# Mutating a nanobody against an FeS assembly SUF system protein

The target is an FeS assembly SUF system protein from Ignavibacteriota, or possibly one domain of it: MRINYKQQQLIDDLFDHIKKKYPEIILKNLDVSPDDPEHIWINVIADMDEDKEIEMMEYSAELEADLLLDYGYRISIMPENPNAVYC

The starting binder is a 126-residue nanobody: QVQLVESGGGLVQAGGSLRLSCAVSGRILAGWTFGWFRQAPGKEREFVATISWLDGDTLYADSVKGRFTISRDTAKNMVFLQMNSLKIEDTALYYCAVSKSLGPYPPVDPGDMDYWGQGTQVTVSS

Backbone model:
């Protein structure tokens, strides 16, 4: 996976922006979409209810579209459902 | 291409009010942040206020908090600055600007802005 300096800056900026608004997310890793080798996934752990996760994803999708239009890079926040903790 | 056109400047007495408008032409992207900056004679251009286009979050310079209000109308592609309790030191050329930058904090430096308007003069007299 190749990520240039500008892509890394945009990845960091997008994640930090979403984290500021939704502090619950935790960065897991970066990955590449299986359908598009130029589409970078920011995989995050999102410990939040379904309604809040949908809100976050809709908010992020607007910013992700902006990054594509402004810079030509496809970068997406990809939330992962938290595991249940049994006591 | 985005163009920004300020209007609403003028001469006003100290203690008075004035409303600046910024008409935005072209395509606005949701993640952009709009701001007002000002430059007084002999001084550097300084931050006044910003507003996020998507969620409407605002930030103000300390010198204008409680007196100025930034707002936006997403249906009309307009950004506004309501200026109340004006002081002589508010005299400046006021610019509308926009930043494409993302990050955890709103862009407040002039160097963070990608597009600028031509400015509208505000003069506060005693």
């Amino acid at each position: 996976m190749r990520i240039n300096y500008k892509q890394q800056q945009l990845i960091d900026d997008l994640f930090d922006h979403i984290k500021k608004k939704y502090p619950e997310i935790i960065l897991k890793n970066l990955d590449v979409s299986p359908d598009d080798p130029e589409h970078i996934w920011i995989n995050v752990i999102a410990d939040m209810d379904e309604d809040k996760e949908i809100e976050m994803m809709e908010y992020s999708a607007e910013l992700e579209a902006d990054l594509l239009l402004d810079y030509g890079y496809r970068i997406s926040i990809m939330p992962e459902n938290p595991n249940a903790v049994y006591c | 291409q985005v163009q920004l056109v300020e209007s609403g400047g003028g001469l006003v007495q100290a203690g008075g009010s004035l409303r600046l408008s910024c008409a935005v032409s072209g395509r606005i992207l949701a993640g952009w942040t709009f701001g007002w900056f000002r430059q007084a004679p002999g001084k550097e251009r300084e931050f006044v206020a910003t507003i996020s286009w998507l969620d409407g979050d605002t930030l103000y310079a300390d010198s204008v908090k409680g007196r100025f209000t930034i707002s936006r109308d997403t249906a009309k592609n307009m950004v506004f600055l309501q200026m109340n309790s004006l002081k002589i030191e508010d005299t400046a050329l006021y610019y509308c600007a926009v930043s494409k930058s993302l990050g955890p904090y709103p862009p407040v430096d002039p160097g963070d802005m990608d597009y600028w308007g031509q400015g509208t003069q505000v003069t506060v007299s005693s």

The site is helical, with two stretches of the target contributing. One supplies L10, D13, L14, D16, H17, K20 and K21, and the other Y59, E62, L63, D66, L67, L69, D70 and Y71. The binder's CDR1 starts near target D66 and D70, CDR2 near target Y59, and CDR3 reaches across both stretches.

Every structure and binding outcome here is computed, and nothing has been measured. Numbering is sequential along each chain and follows no antibody scheme.

## L102F and M113Y

Both mutations are in CDR3. Binder L102 rests against target D13, L14, H17 and L63, while binder M113 makes no lasting contact. The prediction places the pair above the starting sequence, and it becomes the working design.

F102 keeps those neighbors, adds target L10, D66, L67 and Y71, and makes a backbone hydrogen bond to H17. Binder P104 gains packing, while binder D55 loses its salt bridge to target K21. The ring likely fills the leucine-lined space better. Y113 has no consistent contact, but this design alone cannot separate the two mutations.

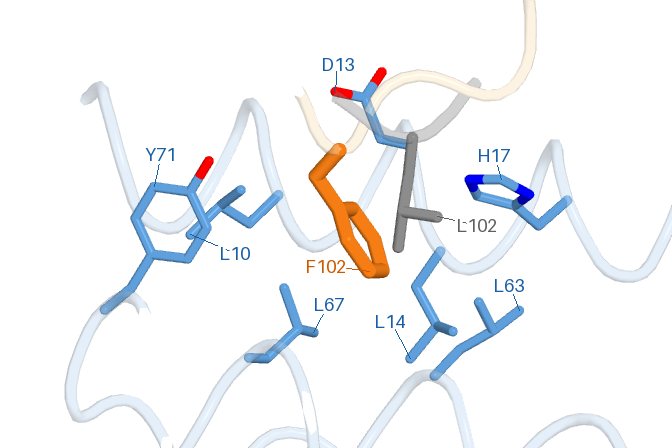
L102F beside target L10, L14, H17, L63 and L67, with the old side chain gray, the new one orange and target residues blue. Dashes in these pictures mark polar contacts in a single prediction; some don't hold up in repeat predictions, and the text doesn't count them.

## L29Y and F102Y

Binder L29 in CDR1 lies against target D66, L69 and D70, and F102 sits among the target leucines. Tyrosine at both positions is predicted to make the nanobody bind worse, so the pair is dropped.

Y29 keeps the same partners, but Y102 loses packing against target L10, D13, L14, H17 and L63. A hydroxyl may suit that greasy space poorly, though either mutation could contribute.

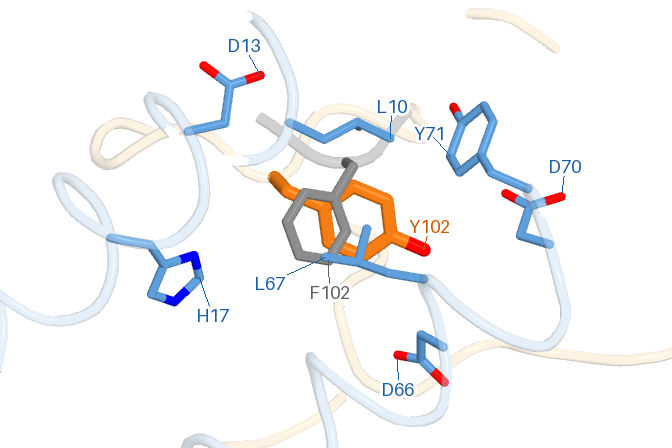
F102Y with target L10, D13, H17, D66, L67, D70 and Y71.

## G103S

Binder G103 in CDR3 makes a backbone hydrogen bond to target H17. The computed outcome of G103S is a gain in binding, and serine joins the working design.

S103 only grazes target D13 and H17, so the contacts don't explain the gain. Serine is less flexible than glycine and might steady the loop.

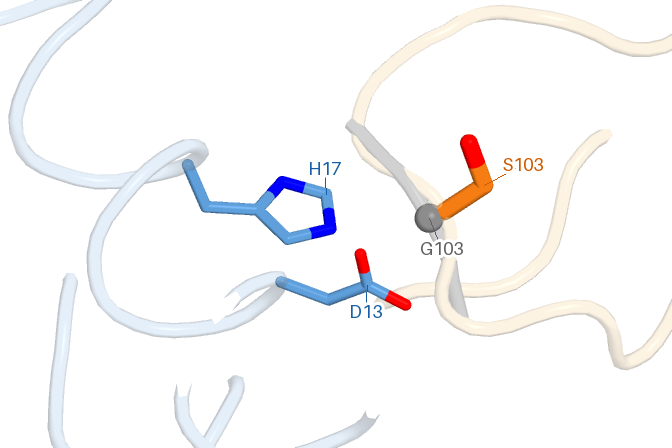
G103S next to target D13 and H17.

## L54G

Binder L54 in CDR2 packs against target Y59, E62 and L63. Going by the model, L54G probably impairs binding, so leucine stays.

G54 just brushes target Y59. Binder D55 now leans on that tyrosine and binder D57 pairs with target K20, but these apparently cannot replace the lost hydrophobic surface.

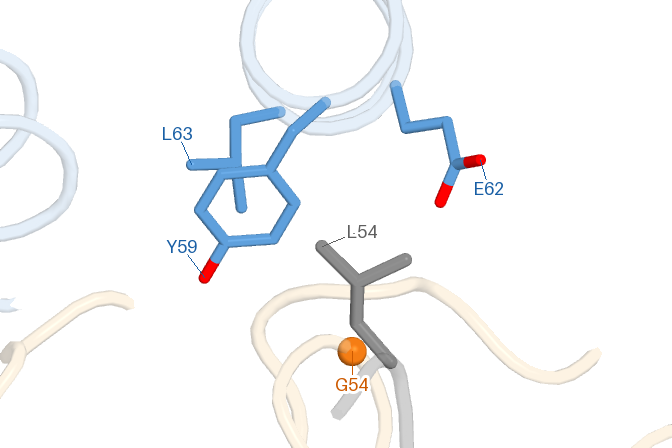
L54G facing target Y59, E62 and L63.

## S101Y and S103H

Both CDR3 serines make only glancing contact, S101 with target Y71 and S103 with target D13 and H17. With both mutations applied, binding is expected to weaken sharply, and neither is kept.

H103 packs against target D13 and makes a backbone hydrogen bond to H17, while binder F102 loses its own bond to that histidine. Y101 merely skims target Y71. The added bulk may shift the loop, but the blame cannot be divided here.

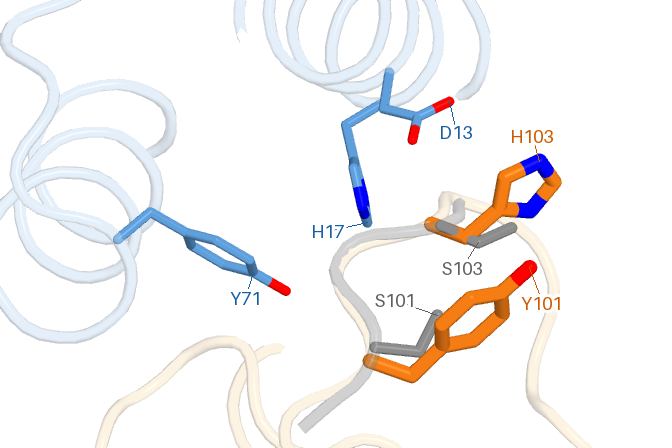
S103H and S101Y with target D13, H17 and Y71.

## S101Y

This design changes only binder S101, with its faint contact to target Y71. The prediction puts S101Y far below the working design, and it is discarded.

Y101 finds no stable partner. The backbone bond to target H17 again passes from binder F102 to position 103. S101Y is thus enough for a large predicted loss, perhaps because it distorts the loop that presents F102.

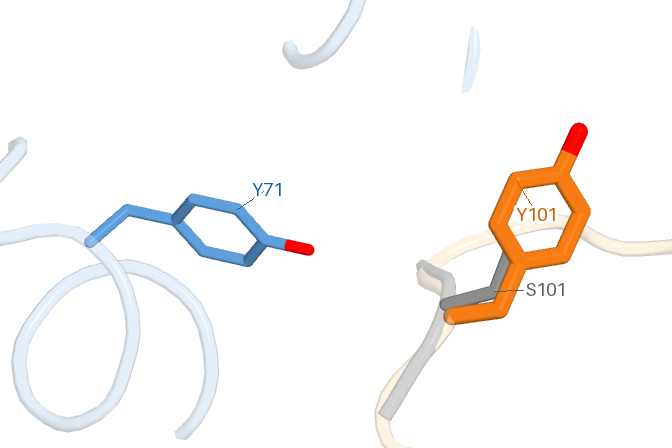
S101Y near target Y71.

## F102Y

Binder F102 now touches target L10, D13, L14, H17, L63, D66 and L67. Adding a hydroxyl makes the modelled nanobody bind much worse, so phenylalanine stays.

Y102 still reaches the leucines and even hydrogen bonds to the backbone of target L63. However, it stops packing against target H17 and D66, and CDR1 loses contacts with target L69 and D70. The new bond probably fails to repay the cost of stripping water from the hydroxyl and making room for it.

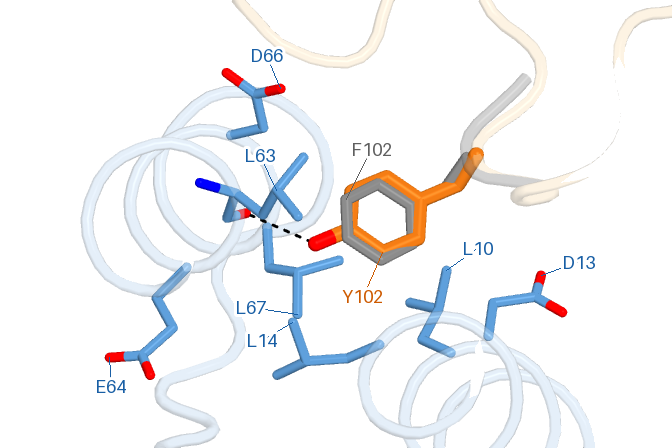
F102Y among target L10, D13, L14, L63, D66 and L67.

## G31S

Binder G31 in CDR1 holds target D66 through a backbone hydrogen bond. The predicted result of G31S is stronger binding, and it is carried forward.

S31 keeps that bond, adds one from its side chain and packs against the same aspartate. A small hydroxyl is a good partner for a carboxylate. That seems to outweigh losing binder W32's bond to target D70 and binder F102's packing against target D66.

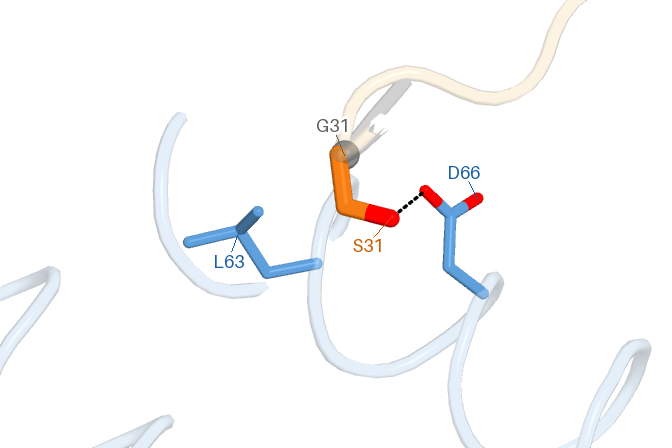
G31S beside target L63 and D66.

## F102L

This mutation restores the original leucine where binder F102 contacts target L10, D13, L14, H17, L63 and L67. By the prediction, it probably impairs binding severely, and it is not adopted.

L102 keeps the backbone bond to target H17 but no longer packs against H17 or L10. Since binder Y113 is unchanged, this isolates the value of phenylalanine, which likely fills space that leucine cannot.

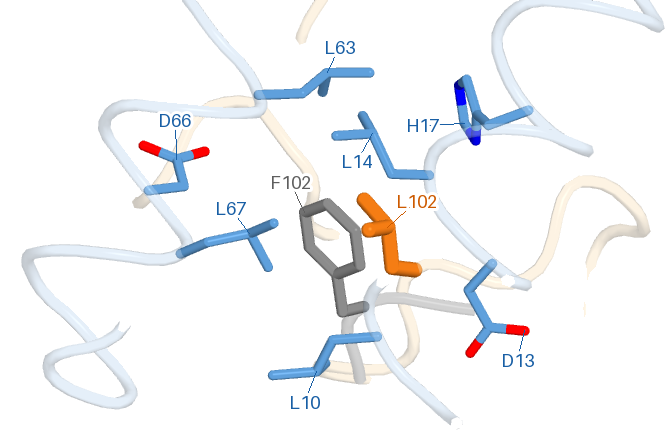
F102L amid target L10, D13, L14, H17, L63 and L67.

## S31P

Binder S31 grips target D66 with both backbone and side chain. When S31P is applied, modelled binding weakens greatly, so serine remains.

P31 touches target L63 and loses every contact with D66. Proline has neither a backbone NH nor a hydroxyl to donate, which is the likely cause.

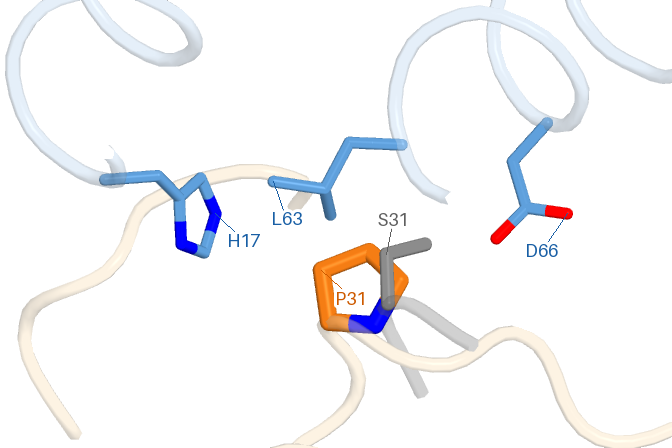
S31P with target H17, L63 and D66.

## S31R

Here arginine replaces binder S31, the hydrogen bonding partner of target D66. The prediction ranks S31R below the working design, which stands.

R31 retains the backbone bond, packs against target D66 and D70, and forms a salt bridge with D70. The side-chain bond to D66 is gone. A flexible charge pair appears to be worth less here than a short, well-placed hydroxyl.

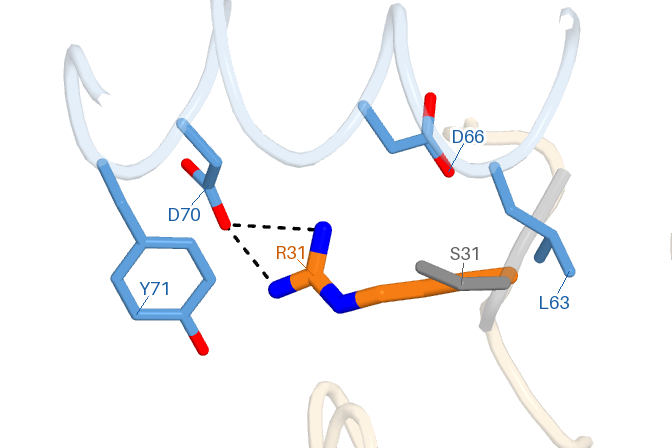
S31R alongside target L63, D66, D70 and Y71.

## L29M and Y105F

Binder L29 currently rests on target D66 and D70, and binder Y105 in CDR3 has no persistent contact. With both mutations, the nanobody is predicted to bind about as before, and the working design is unchanged.

M29 also reaches target L69, while binder S31 stops packing against target D66. F105 remains without a steady partner. The small gain and loss may cancel.

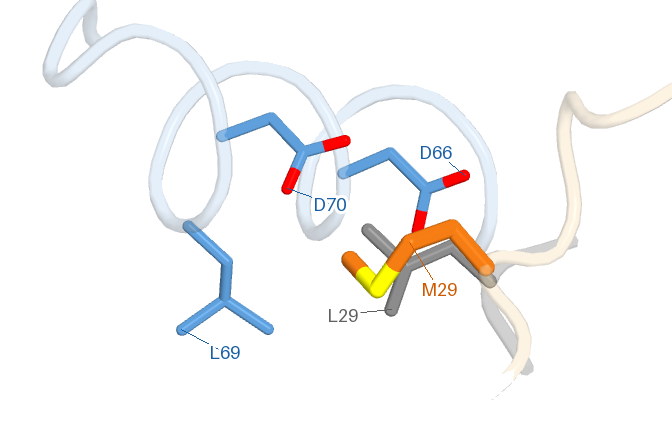
L29M against target D66, L69 and D70.

## S103L

Binder S103 sits lightly against target D13 and H17. The computed outcome of S103L is a large loss of binding, so serine is retained.

L103 makes a backbone hydrogen bond to target H17 and gains no packing. The contacts leave the loss unexplained, though this part of the loop may need a small or polar residue.

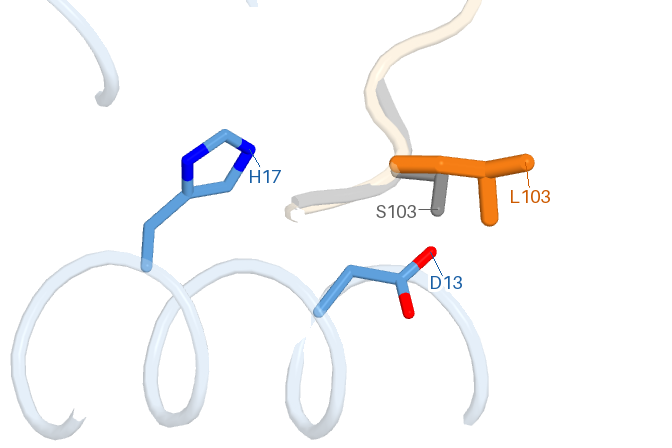
S103L by target D13 and H17.

## L54I

Binder L54 covers target Y59, E62 and L63. In the model, L54I probably makes no real difference to binding, and leucine is kept.

I54 holds on to target Y59 and L63 but not E62, suggesting that the two hydrophobic partners matter most.

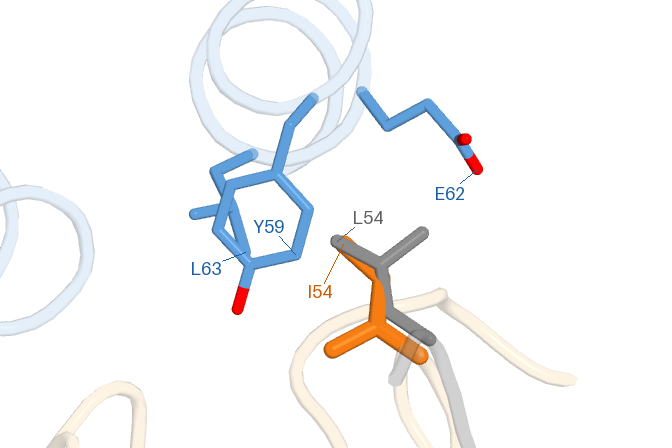
L54I with target Y59, E62 and L63.

## S31D and L54R

Binder S31 bonds to target D66, and binder L54 lies on target Y59, E62 and L63. When both become charged, binding is expected to weaken drastically, and the pair is set aside.

The variant cannot be placed reliably on the target, so its contacts are unknown. Aspartate may repel target D66, and arginine may suit the hydrophobic patch poorly, but neither mutation is tested alone.

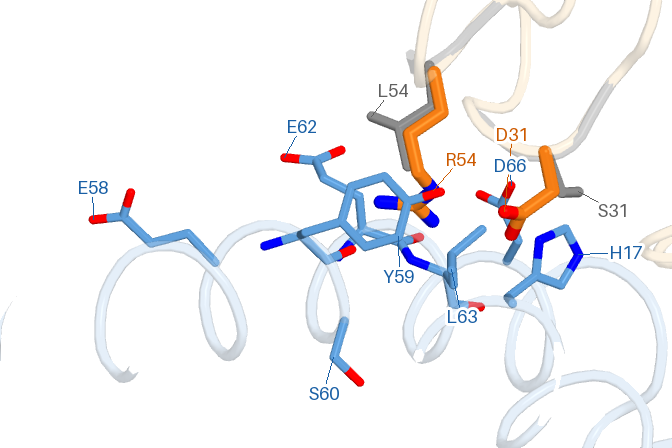
L54R and S31D laid onto the earlier design's pose, near target Y59, E62, L63 and D66.

## L29F

Phenylalanine replaces binder L29, which touches target D66 and D70. The prediction puts L29F roughly level with the working design, so it is not taken up.

F29 adds target L69, while binder S31 loses its packing against target D66. As with methionine, the extra reach seems to bring no net benefit.

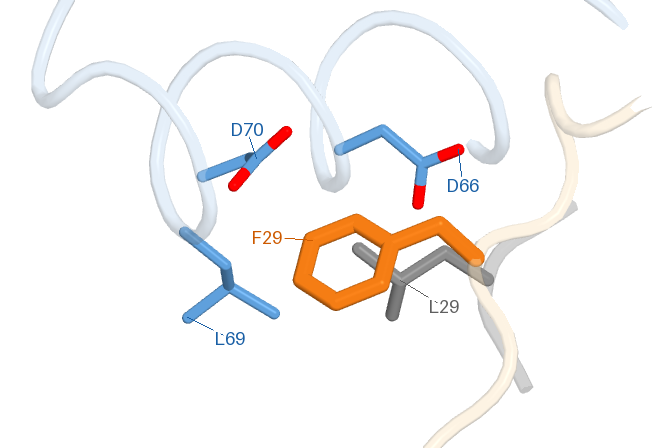
L29F next to target D66, L69 and D70.

## L29N

This design puts a polar amide where binder L29 meets target D66 and D70. The nanobody is predicted to bind much the same, and leucine stays.

N29 packs against target D66 and hydrogen bonds to D70, while binder S31 again loses its packing. Similar outcomes from such different side chains suggest a tolerant position.

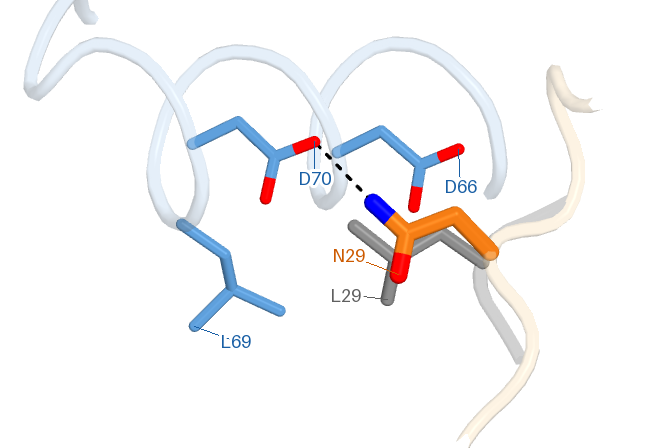
L29N facing target D66, L69 and D70.

## The resulting design

The best design carries G31S, L102F, G103S and M113Y: QVQLVESGGGLVQAGGSLRLSCAVSGRILASWTFGWFRQAPGKEREFVATISWLDGDTLYADSVKGRFTISRDTAKNMVFLQMNSLKIEDTALYYCAVSKSFSPYPPVDPGDYDYWGQGTQVTVSS

It is predicted to bind far better than the start, with a confidently modelled interface. M113Y is never tested alone, so its contribution is unknown.

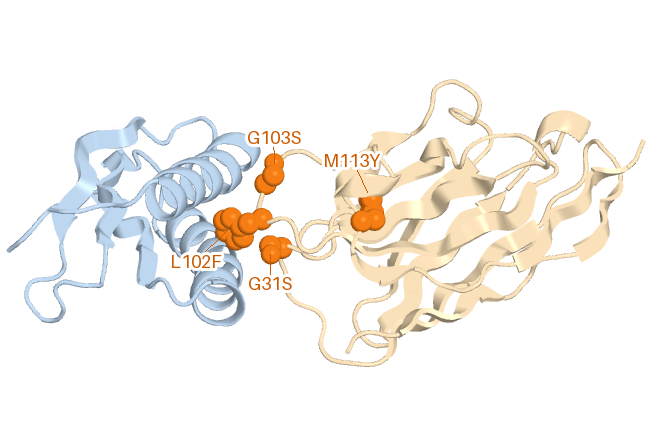
The whole final complex, with the target pale blue, the binder pale orange and side chains that differ from the start as orange spheres.

## What this target wants from a binder

The predictions favor phenylalanine at binder position 102, seated among target L10, L14, L63 and L67 with its backbone bonded to target H17. Leucine and tyrosine both fare much worse. They also favor serine at binder 31, bonding to target D66 through backbone and hydroxyl, and leucine or isoleucine at binder 54 to cover target Y59 and L63. Binder A30, D55 and P104 add contacts, but their preferences are untested.

On either side of F102, the predictions favor serine and penalize tyrosine at 101 and leucine at 103, even though those positions hardly touch the target. Binder 29 accepts varied side chains. The other changes to avoid are proline or arginine at 31, glycine at 54, and S31D combined with L54R.